Engineer: The target is a DUF2442 domain-containing protein from cf. Phormidesmis sp. LEGE 11477.

Target sequence: MAVYEDDRLAVSAHYLASSRELELTLDDGSRHLIPVDRLEMVESIADAYVLIAKPTDGQLSDVKVWGGGTAVYWEPIEQVFRVNELIAGVYGRPAWMESVSISV

Starting minibinder: SEKAKEELRELKSKLTDEEEKRKVDEAIEIVEKYSDTEEILRQVTYLFEGMPDLQPVHIEVMLLVHRYAN

This is the structural model for those sequences.
């Protein structure tokens, strides 16, 4: 039986300022590094979703685990991301992913 | 709680996409079903799993739950 595939939950989340990465440690002991500058961070303005200004290290350092480990939350910038999507390399909507998916 | 549901209904009233509206209705059912805020946040995250096009609506729902469900 697969061990907890549907229960890949974050037990901790830390921002690494030296690399601008989110470090996720999961309940299976695995560690994942997510480049925060590749995340689609938007806010709602006048019926549209627009990208926020590039977050500072200070804003990113206040990351918390939410939803029993299913999501992460940055309160200063009001951003939420799903852990299962982050570890799968999904950082935003499909249009965002296409725009940042530059093959070299 | 009742405030979280009121705010979710207001969010729904501003949406035009039928799938987004349906997901907000399901979120209201989750708020009605569970009393623990962390469990509500978990269930809402599962509700939107696999739907990256709905990410902005998912975020708005999570913030409303956090603010008003205690």
């Amino acid at each position: 039986m697969a061990v907890y595939e549907d229960d890949r939950l974050a037990v901790s989340a830390h921002y690494l300022a030296s690399s601008r990465e989110l470090e996720l440690t999961l309940d299976d002991g695995s560690r994942h590094l997510i480049p925060v500058d590749r995340l689609e961070m938007v806010e709602s303005i006048a019926d549209a979703y627009v990208l926020i200004a590039k977050p500072t290290d200070g804003q990113l350092s206040d990351v918390k685990v939410w939803g029993g480990g299913t999501a992460v939350y940055w309160e200063p910038i009001e951003q939420v991301f799903r852990v299962n999507e982050l570890i799968a390399g999904v950082y935003g909507r499909p249009a965002w992913m296409e725009s940042v998916s530059i093959s070299v | 709680s009742e405030k979280a549901k009121e705010e979710l209904r207001e969010l729904k009233s501003k949406l035009t996409d039928e799938e987004e509206k349906r997901k907000v209705d399901e979120a209201i059912e989750i708020v009605e079903k569970y009393s623990d805020t962390e469990e509500i946040l978990r269930q809402v995250t599962y509700l939107f799993e696999g739907m990256p096009d709905l990410q902005p609506v998912h975020i708005e729902v999570m913030l409303l739950v956090h603010r008003y469900a205690n």

Analyst: Every structure and binding outcome here is computed, not measured.

Engineer: What happens with the binder swaps E38->M in helix 3 and L63->M in helix 4?

Analyst: The pair is predicted to be harmful, so the start remains the working design. E38 hydrogen-bonds to the backbone of the target's G67 and G68, while methionine only rests there. M63 meets the target's Y73 and E78 as leucine does. The lost bonding is the likelier cause, though neither swap is isolated.

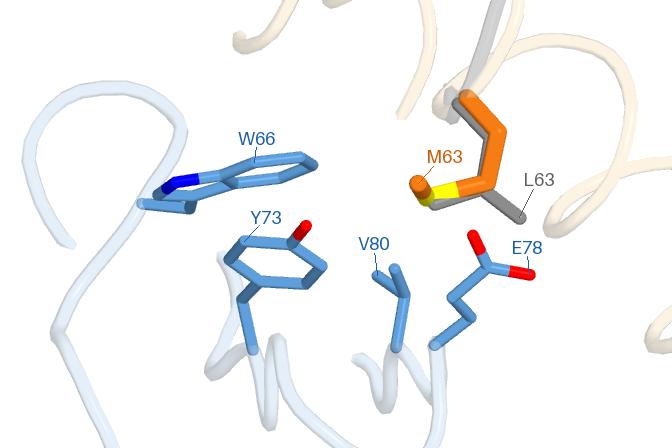
L63->M near the target's W66, Y73, E78 and V80, with the old side chain gray, the new one orange and target residues blue. Throughout, dashed lines are the polar contacts of just the one model drawn; only those that persist from model to model count as bonds in the text.

Engineer: And T45->S, in helix 3?

Analyst: It is predicted to be harmless, but no gain, so it is dropped. Threonine lies against the target's T70 and R82. Serine hydrogen-bonds to T70 and reaches R82 through its backbone. However, binder E49 ends up near the target's like-charged D6, which may offset those bonds.

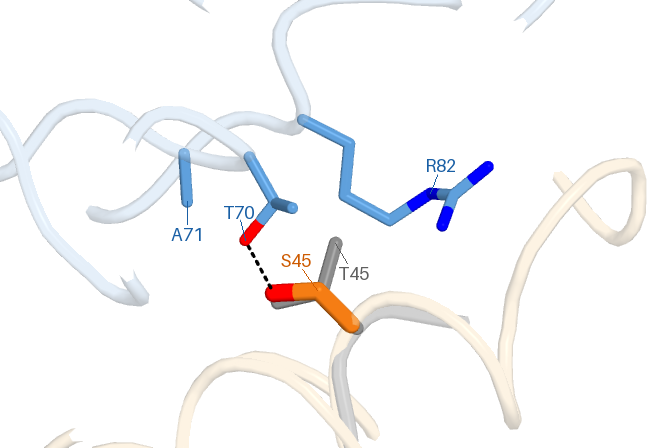
T45->S with the target's T70, A71 and R82.

Engineer: How about Q55->R and V57->L, both in helix 4?

Analyst: The prediction is harmless, and the working design stands. Arginine retains glutamine's bond to the target's E40 backbone and its contact with F81 and G92, adding a bond to the V80 backbone without evident benefit. Either residue at 57 only grazes the target's Y49.

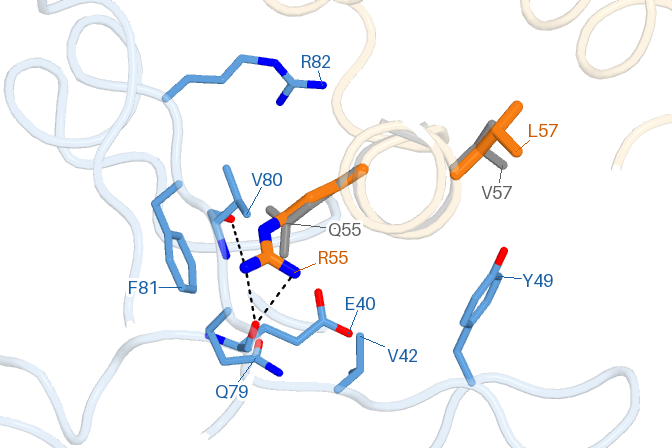
Q55->R and V57->L near the target's E40, Y49, V80 and F81.

Engineer: What about E38->A with P52->K, in the loop before helix 4?

Analyst: This mutant is predicted to be severely harmful and is discarded. No reliable bound arrangement emerges, so there are no new contacts to read. Alanine cannot make E38's bonds to the target's glycine loop, and lysine replaces a rigid proline that sits against the target's P94. Either loss could matter.

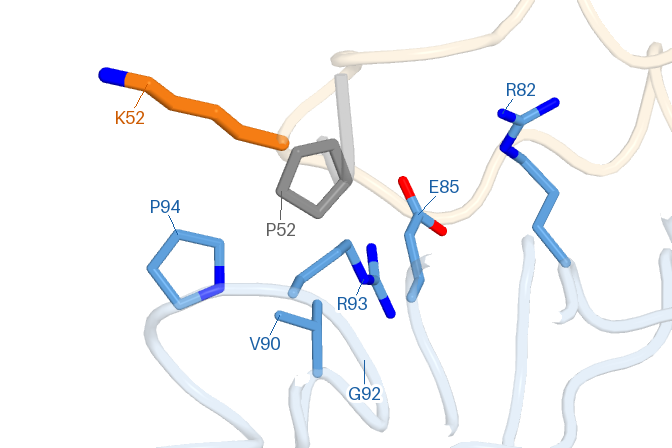
P52->K with the target's V90, G92, R93 and P94.

Engineer: What do V57->T and H58->Y do in helix 4?

Analyst: They are predicted to be helpful, and both enter the working design. Histidine hydrogen-bonds to the target's R82. Tyrosine gives up that bond but lies across both R82 and V80, and binder Q55 gains a bond to the V80 backbone. T57 remains peripheral, so the broader ring is the plausible, though unproven, source.

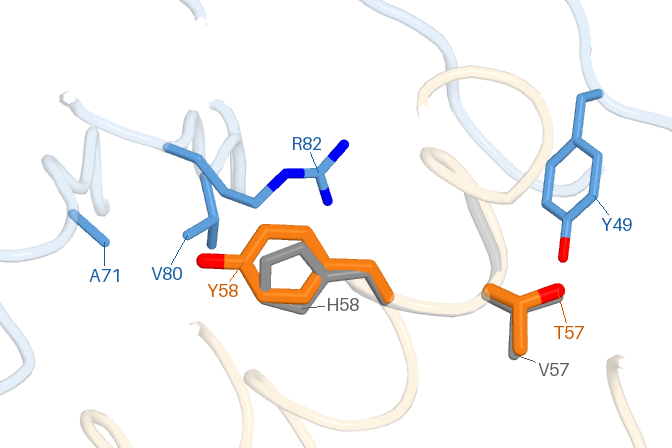
H58->Y and V57->T with the target's Y49, A71, V80 and R82.

Engineer: Suppose we reverse two charges, R42->E in helix 3 and R67->E in helix 4?

Analyst: That comes out harmless in the prediction, and neither is kept. Position 42 touches the target's G67 with either charge. E67 loses arginine's salt bridge to the target's E78, while the backbone of binder G50 gains a bond to E85. The bridge seems dispensable here.

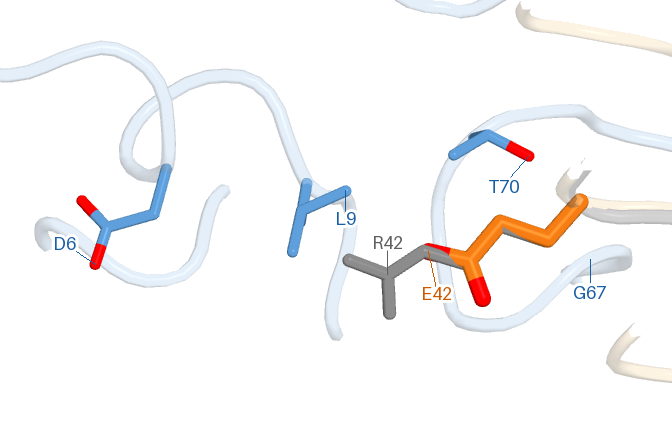
R42->E near the target's D6, L9, G67 and T70.

Engineer: And L41->K in helix 3 with E49->L in the following loop?

Analyst: Predicted harmless, leaving the working design as it is. Lysine's long hydrocarbon stem can lie on the target's W66 as leucine does. L49 trades a hydrogen bond to the target's N84 for contact with Y4, R82 and E85. Binder G50 gains its bond to E85 while E38 loses its bond to G68, so the changes may cancel.

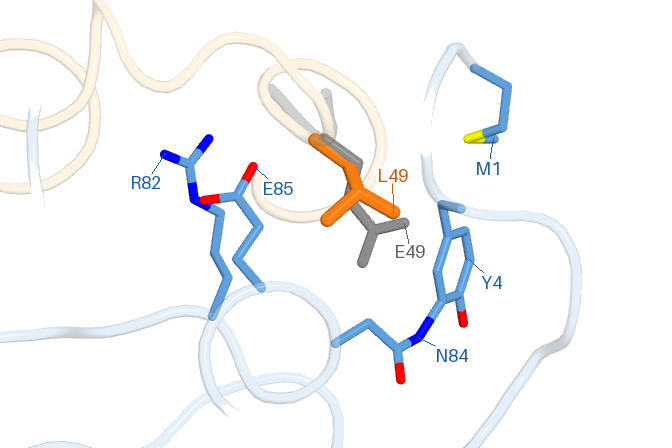
E49->L with the target's Y4, R82, N84 and E85.

Engineer: How do F48->L and G50->P fare, where helix 3 ends?

Analyst: They are predicted to be harmful and are left behind. F48 only brushes the target's R82, and L48 gains a backbone bond to it. But P50 loses glycine's faint touch on the target's E85, and binder I59 slips off V80. Proline may constrain a turn that needs glycine's flexibility.

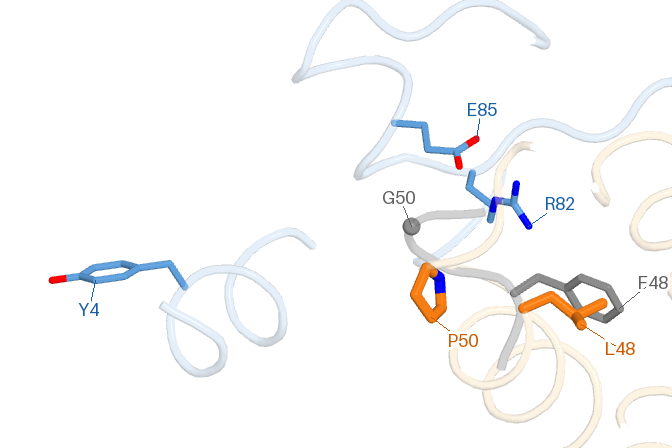
F48->L and G50->P with the target's Y4, R82 and E85.

Engineer: What about L41->I with Q55->N?

Analyst: Harmless, by prediction, and not adopted. Isoleucine stays on the target's W66 and also touches G67. The shorter asparagine keeps glutamine's current bond to the target's R82 but misses the V80 backbone. Binder I59 and L63 lose contact with V80 and Y73 respectively, and the contacts don't explain why this costs so little.

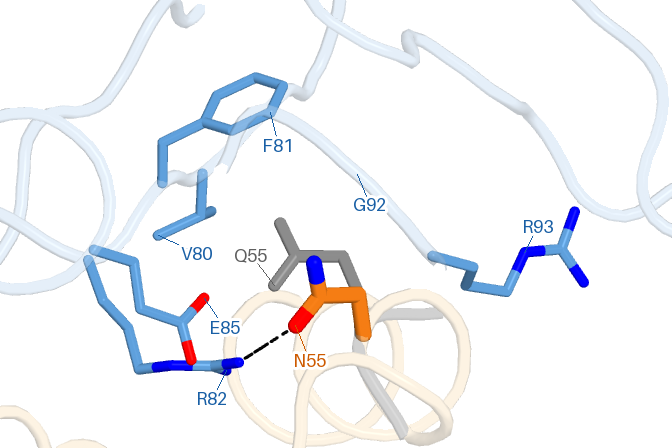
Q55->N near the target's V80, F81 and R82.

Engineer: And T45->S together with E60->A in helix 4?

Analyst: The combination is predicted to be harmless, and the working design is unchanged. Serine again bonds to the target's T70, this time without touching R82. Alanine abandons E60's hydrogen bond and packing with the target's Y49, suggesting that these are not essential.

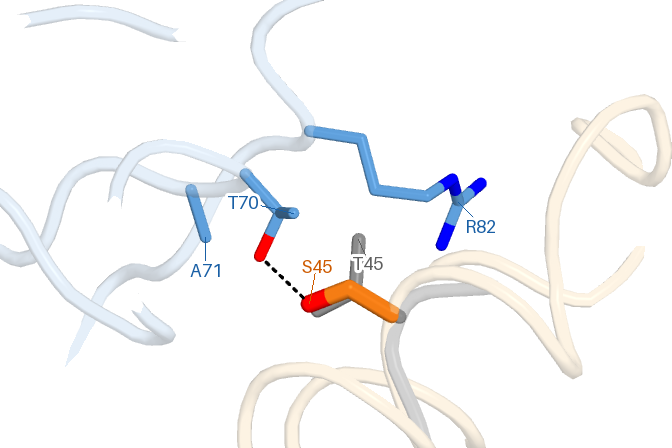
T45->S beside the target's T70, A71 and R82.

Engineer: What does I59->Q do, in helix 4?

Analyst: It is predicted to be very helpful and joins the working design. Isoleucine simply rests on the target's V80. Glutamine keeps that contact, adds Q79, and hydrogen-bonds to the backbone of V42 and V80. Binder L63 also reaches V80. An amide can both donate and accept hydrogen bonds, so it probably satisfies strand backbone groups that isoleucine could only cover.

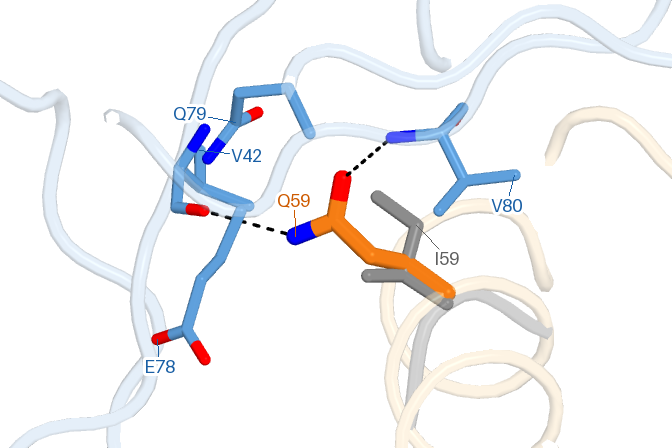
I59->Q with the target's V42, E78, Q79 and V80.

Engineer: What if T45->S comes with T57->L?

Analyst: This mutant is predicted to be helpful, and both swaps are carried forward. Serine bonds to the target's T70 and, through its backbone, to R82, where threonine only packs. L57 still just skims the target's Y49, though leucine suits a helix better than threonine. Binder E49 shifts from Y4 to R82, G50 bonds to E85, and Q55 settles on F81. Both residues appeared in earlier mutants without benefit, so the gain may depend on context.

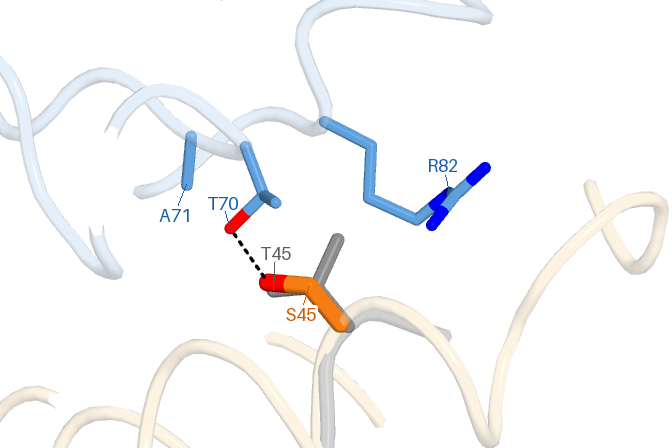
T45->S and the target's T70, A71 and R82.

Engineer: And P56->Y, early in helix 4?

Analyst: The swap is predicted to be harmful, so proline stays. It nestles among the target's V42, Y49 and R93, whereas tyrosine keeps only Y49 and R93. The large ring may fit poorly, and proline's rigidity may also help start the helix.

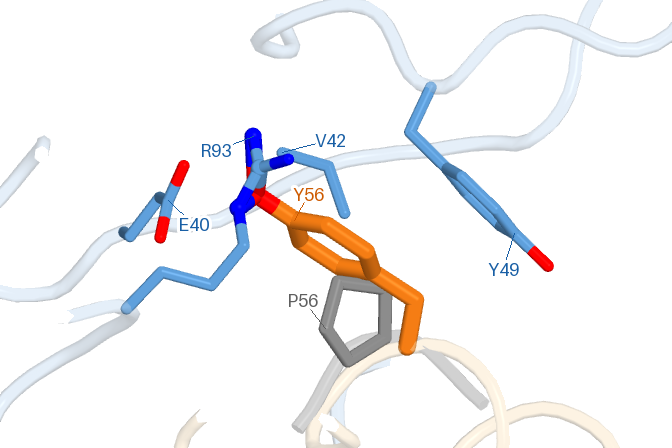
P56->Y with the target's E40, V42, Y49 and R93.

Engineer: What about L15->V, in the loop after helix 1?

Analyst: It should be harmless, according to the prediction, and is not retained. Neither side chain makes lasting contact with the target, so this modest hydrophobic change leaves little to explain.

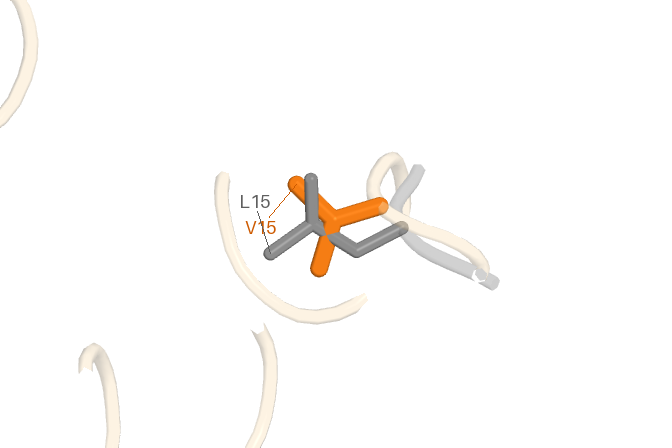
L15->V, with no target residue close enough to draw.

Engineer: How does P56->R with Y58->L turn out?

Analyst: It is predicted to be harmful, and the working design holds. Arginine keeps proline's partners, adds the target's E40 and F81, and bonds to the V80 backbone. But leucine retains only R82 of tyrosine's V80, F81 and R82 patch, and binder Q55 loses its hold on V80 and F81. Arginine may be displacing Q55, and new bonds elsewhere apparently don't compensate.

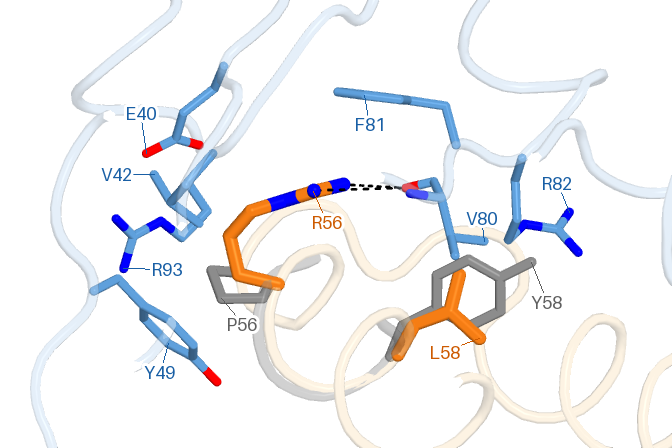
P56->R and Y58->L near the target's V42, Y49, V80, F81 and R82.

Engineer: And Y46->F in helix 3 with E60->K?

Analyst: Together they are predicted to be harmless, and neither is taken up. Phenylalanine rests on the target's T70 as tyrosine does, so the hydroxyl seems unnecessary. Lysine still lies against the target's Y49 but moves its hydrogen bond to S44, suggesting that either charge can work at 60.

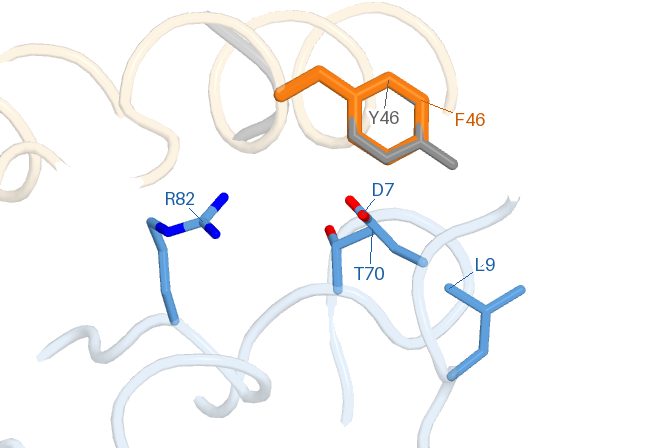
Y46->F with the target's D7, L9, T70 and R82.

Engineer: What of K14->R in helix 1 with P56->L?

Analyst: Predicted harmful, so both are rejected. Arginine loses lysine's salt bridge to the target's D47. Leucine touches the target's V42, Y49 and R93 just as proline does, so if it contributes to the setback, shape or backbone rigidity is a likelier reason than lost partners.

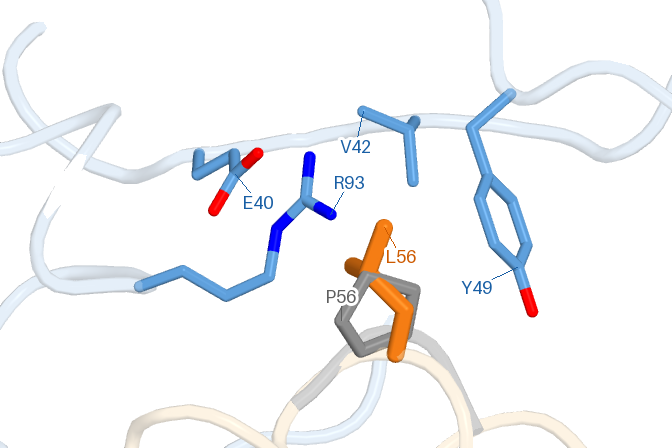
P56->L with the target's E40, V42, Y49 and R93.

Engineer: And Q55->E with H66->F, both in helix 4?

Analyst: These are predicted to be harmful, and the working design stays. Glutamate lacks the amide hydrogens to donate to a backbone carbonyl. It loses the bond to the target's V80 and only skims F81 and residues 91 to 93, while binder Y58 also leaves F81. F66 meets the target's W66 as histidine does, so suspicion falls mainly on E55.

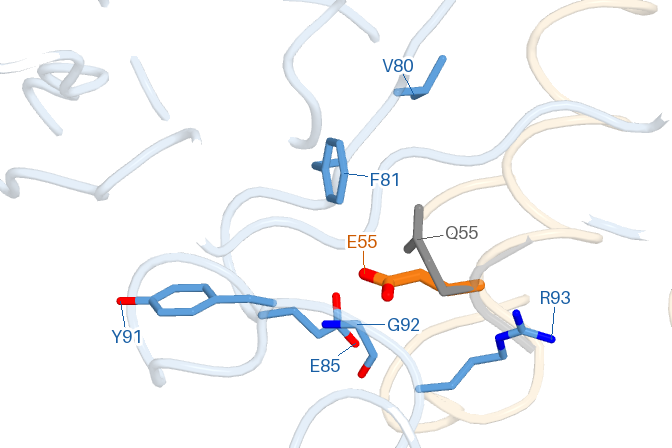
Q55->E near the target's V80, F81, Y91, G92 and R93.

Engineer: Which design comes out best overall?

Analyst: The one carrying T45->S, V57->L, H58->Y and I59->Q. It is predicted to bind far better than the start, with a confidently modelled interface.

Final sequence: SEKAKEELRELKSKLTDEEEKRKVDEAIEIVEKYSDTEEILRQVSYLFEGMPDLQPLYQEVMLLVHRYAN

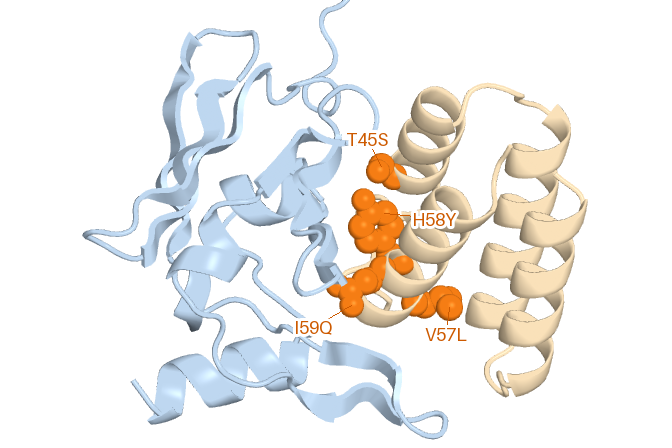
The final complex, with the target pale blue, the binder pale orange and side chains that differ from the start as orange spheres.

Engineer: So what does this target want from a binder?

Analyst: The predictions favor a helix 4 that follows the target's strand from Q79 to R82. The clearest preference is glutamine at binder position 59, bonding to the backbone of the target's V42 and V80. Around it, they favor an aromatic at 58 over V80, F81 and R82, compact proline at 56, and a hydrogen-bond donor at 55.

In helix 3, they favor E38 bonding to the target's glycine loop and, with L57 in the later design, serine at 45 against T70. Binder positions 41, 62 and 66 cover the target's W66 with nonpolar or ring surface, while 42, 60 and 67 appear tolerant of charge reversal.

They disfavor replacing P56. On the weaker evidence of paired swaps, they also argue against nonpolar residues at 38, proline at 50 and an acid at 55.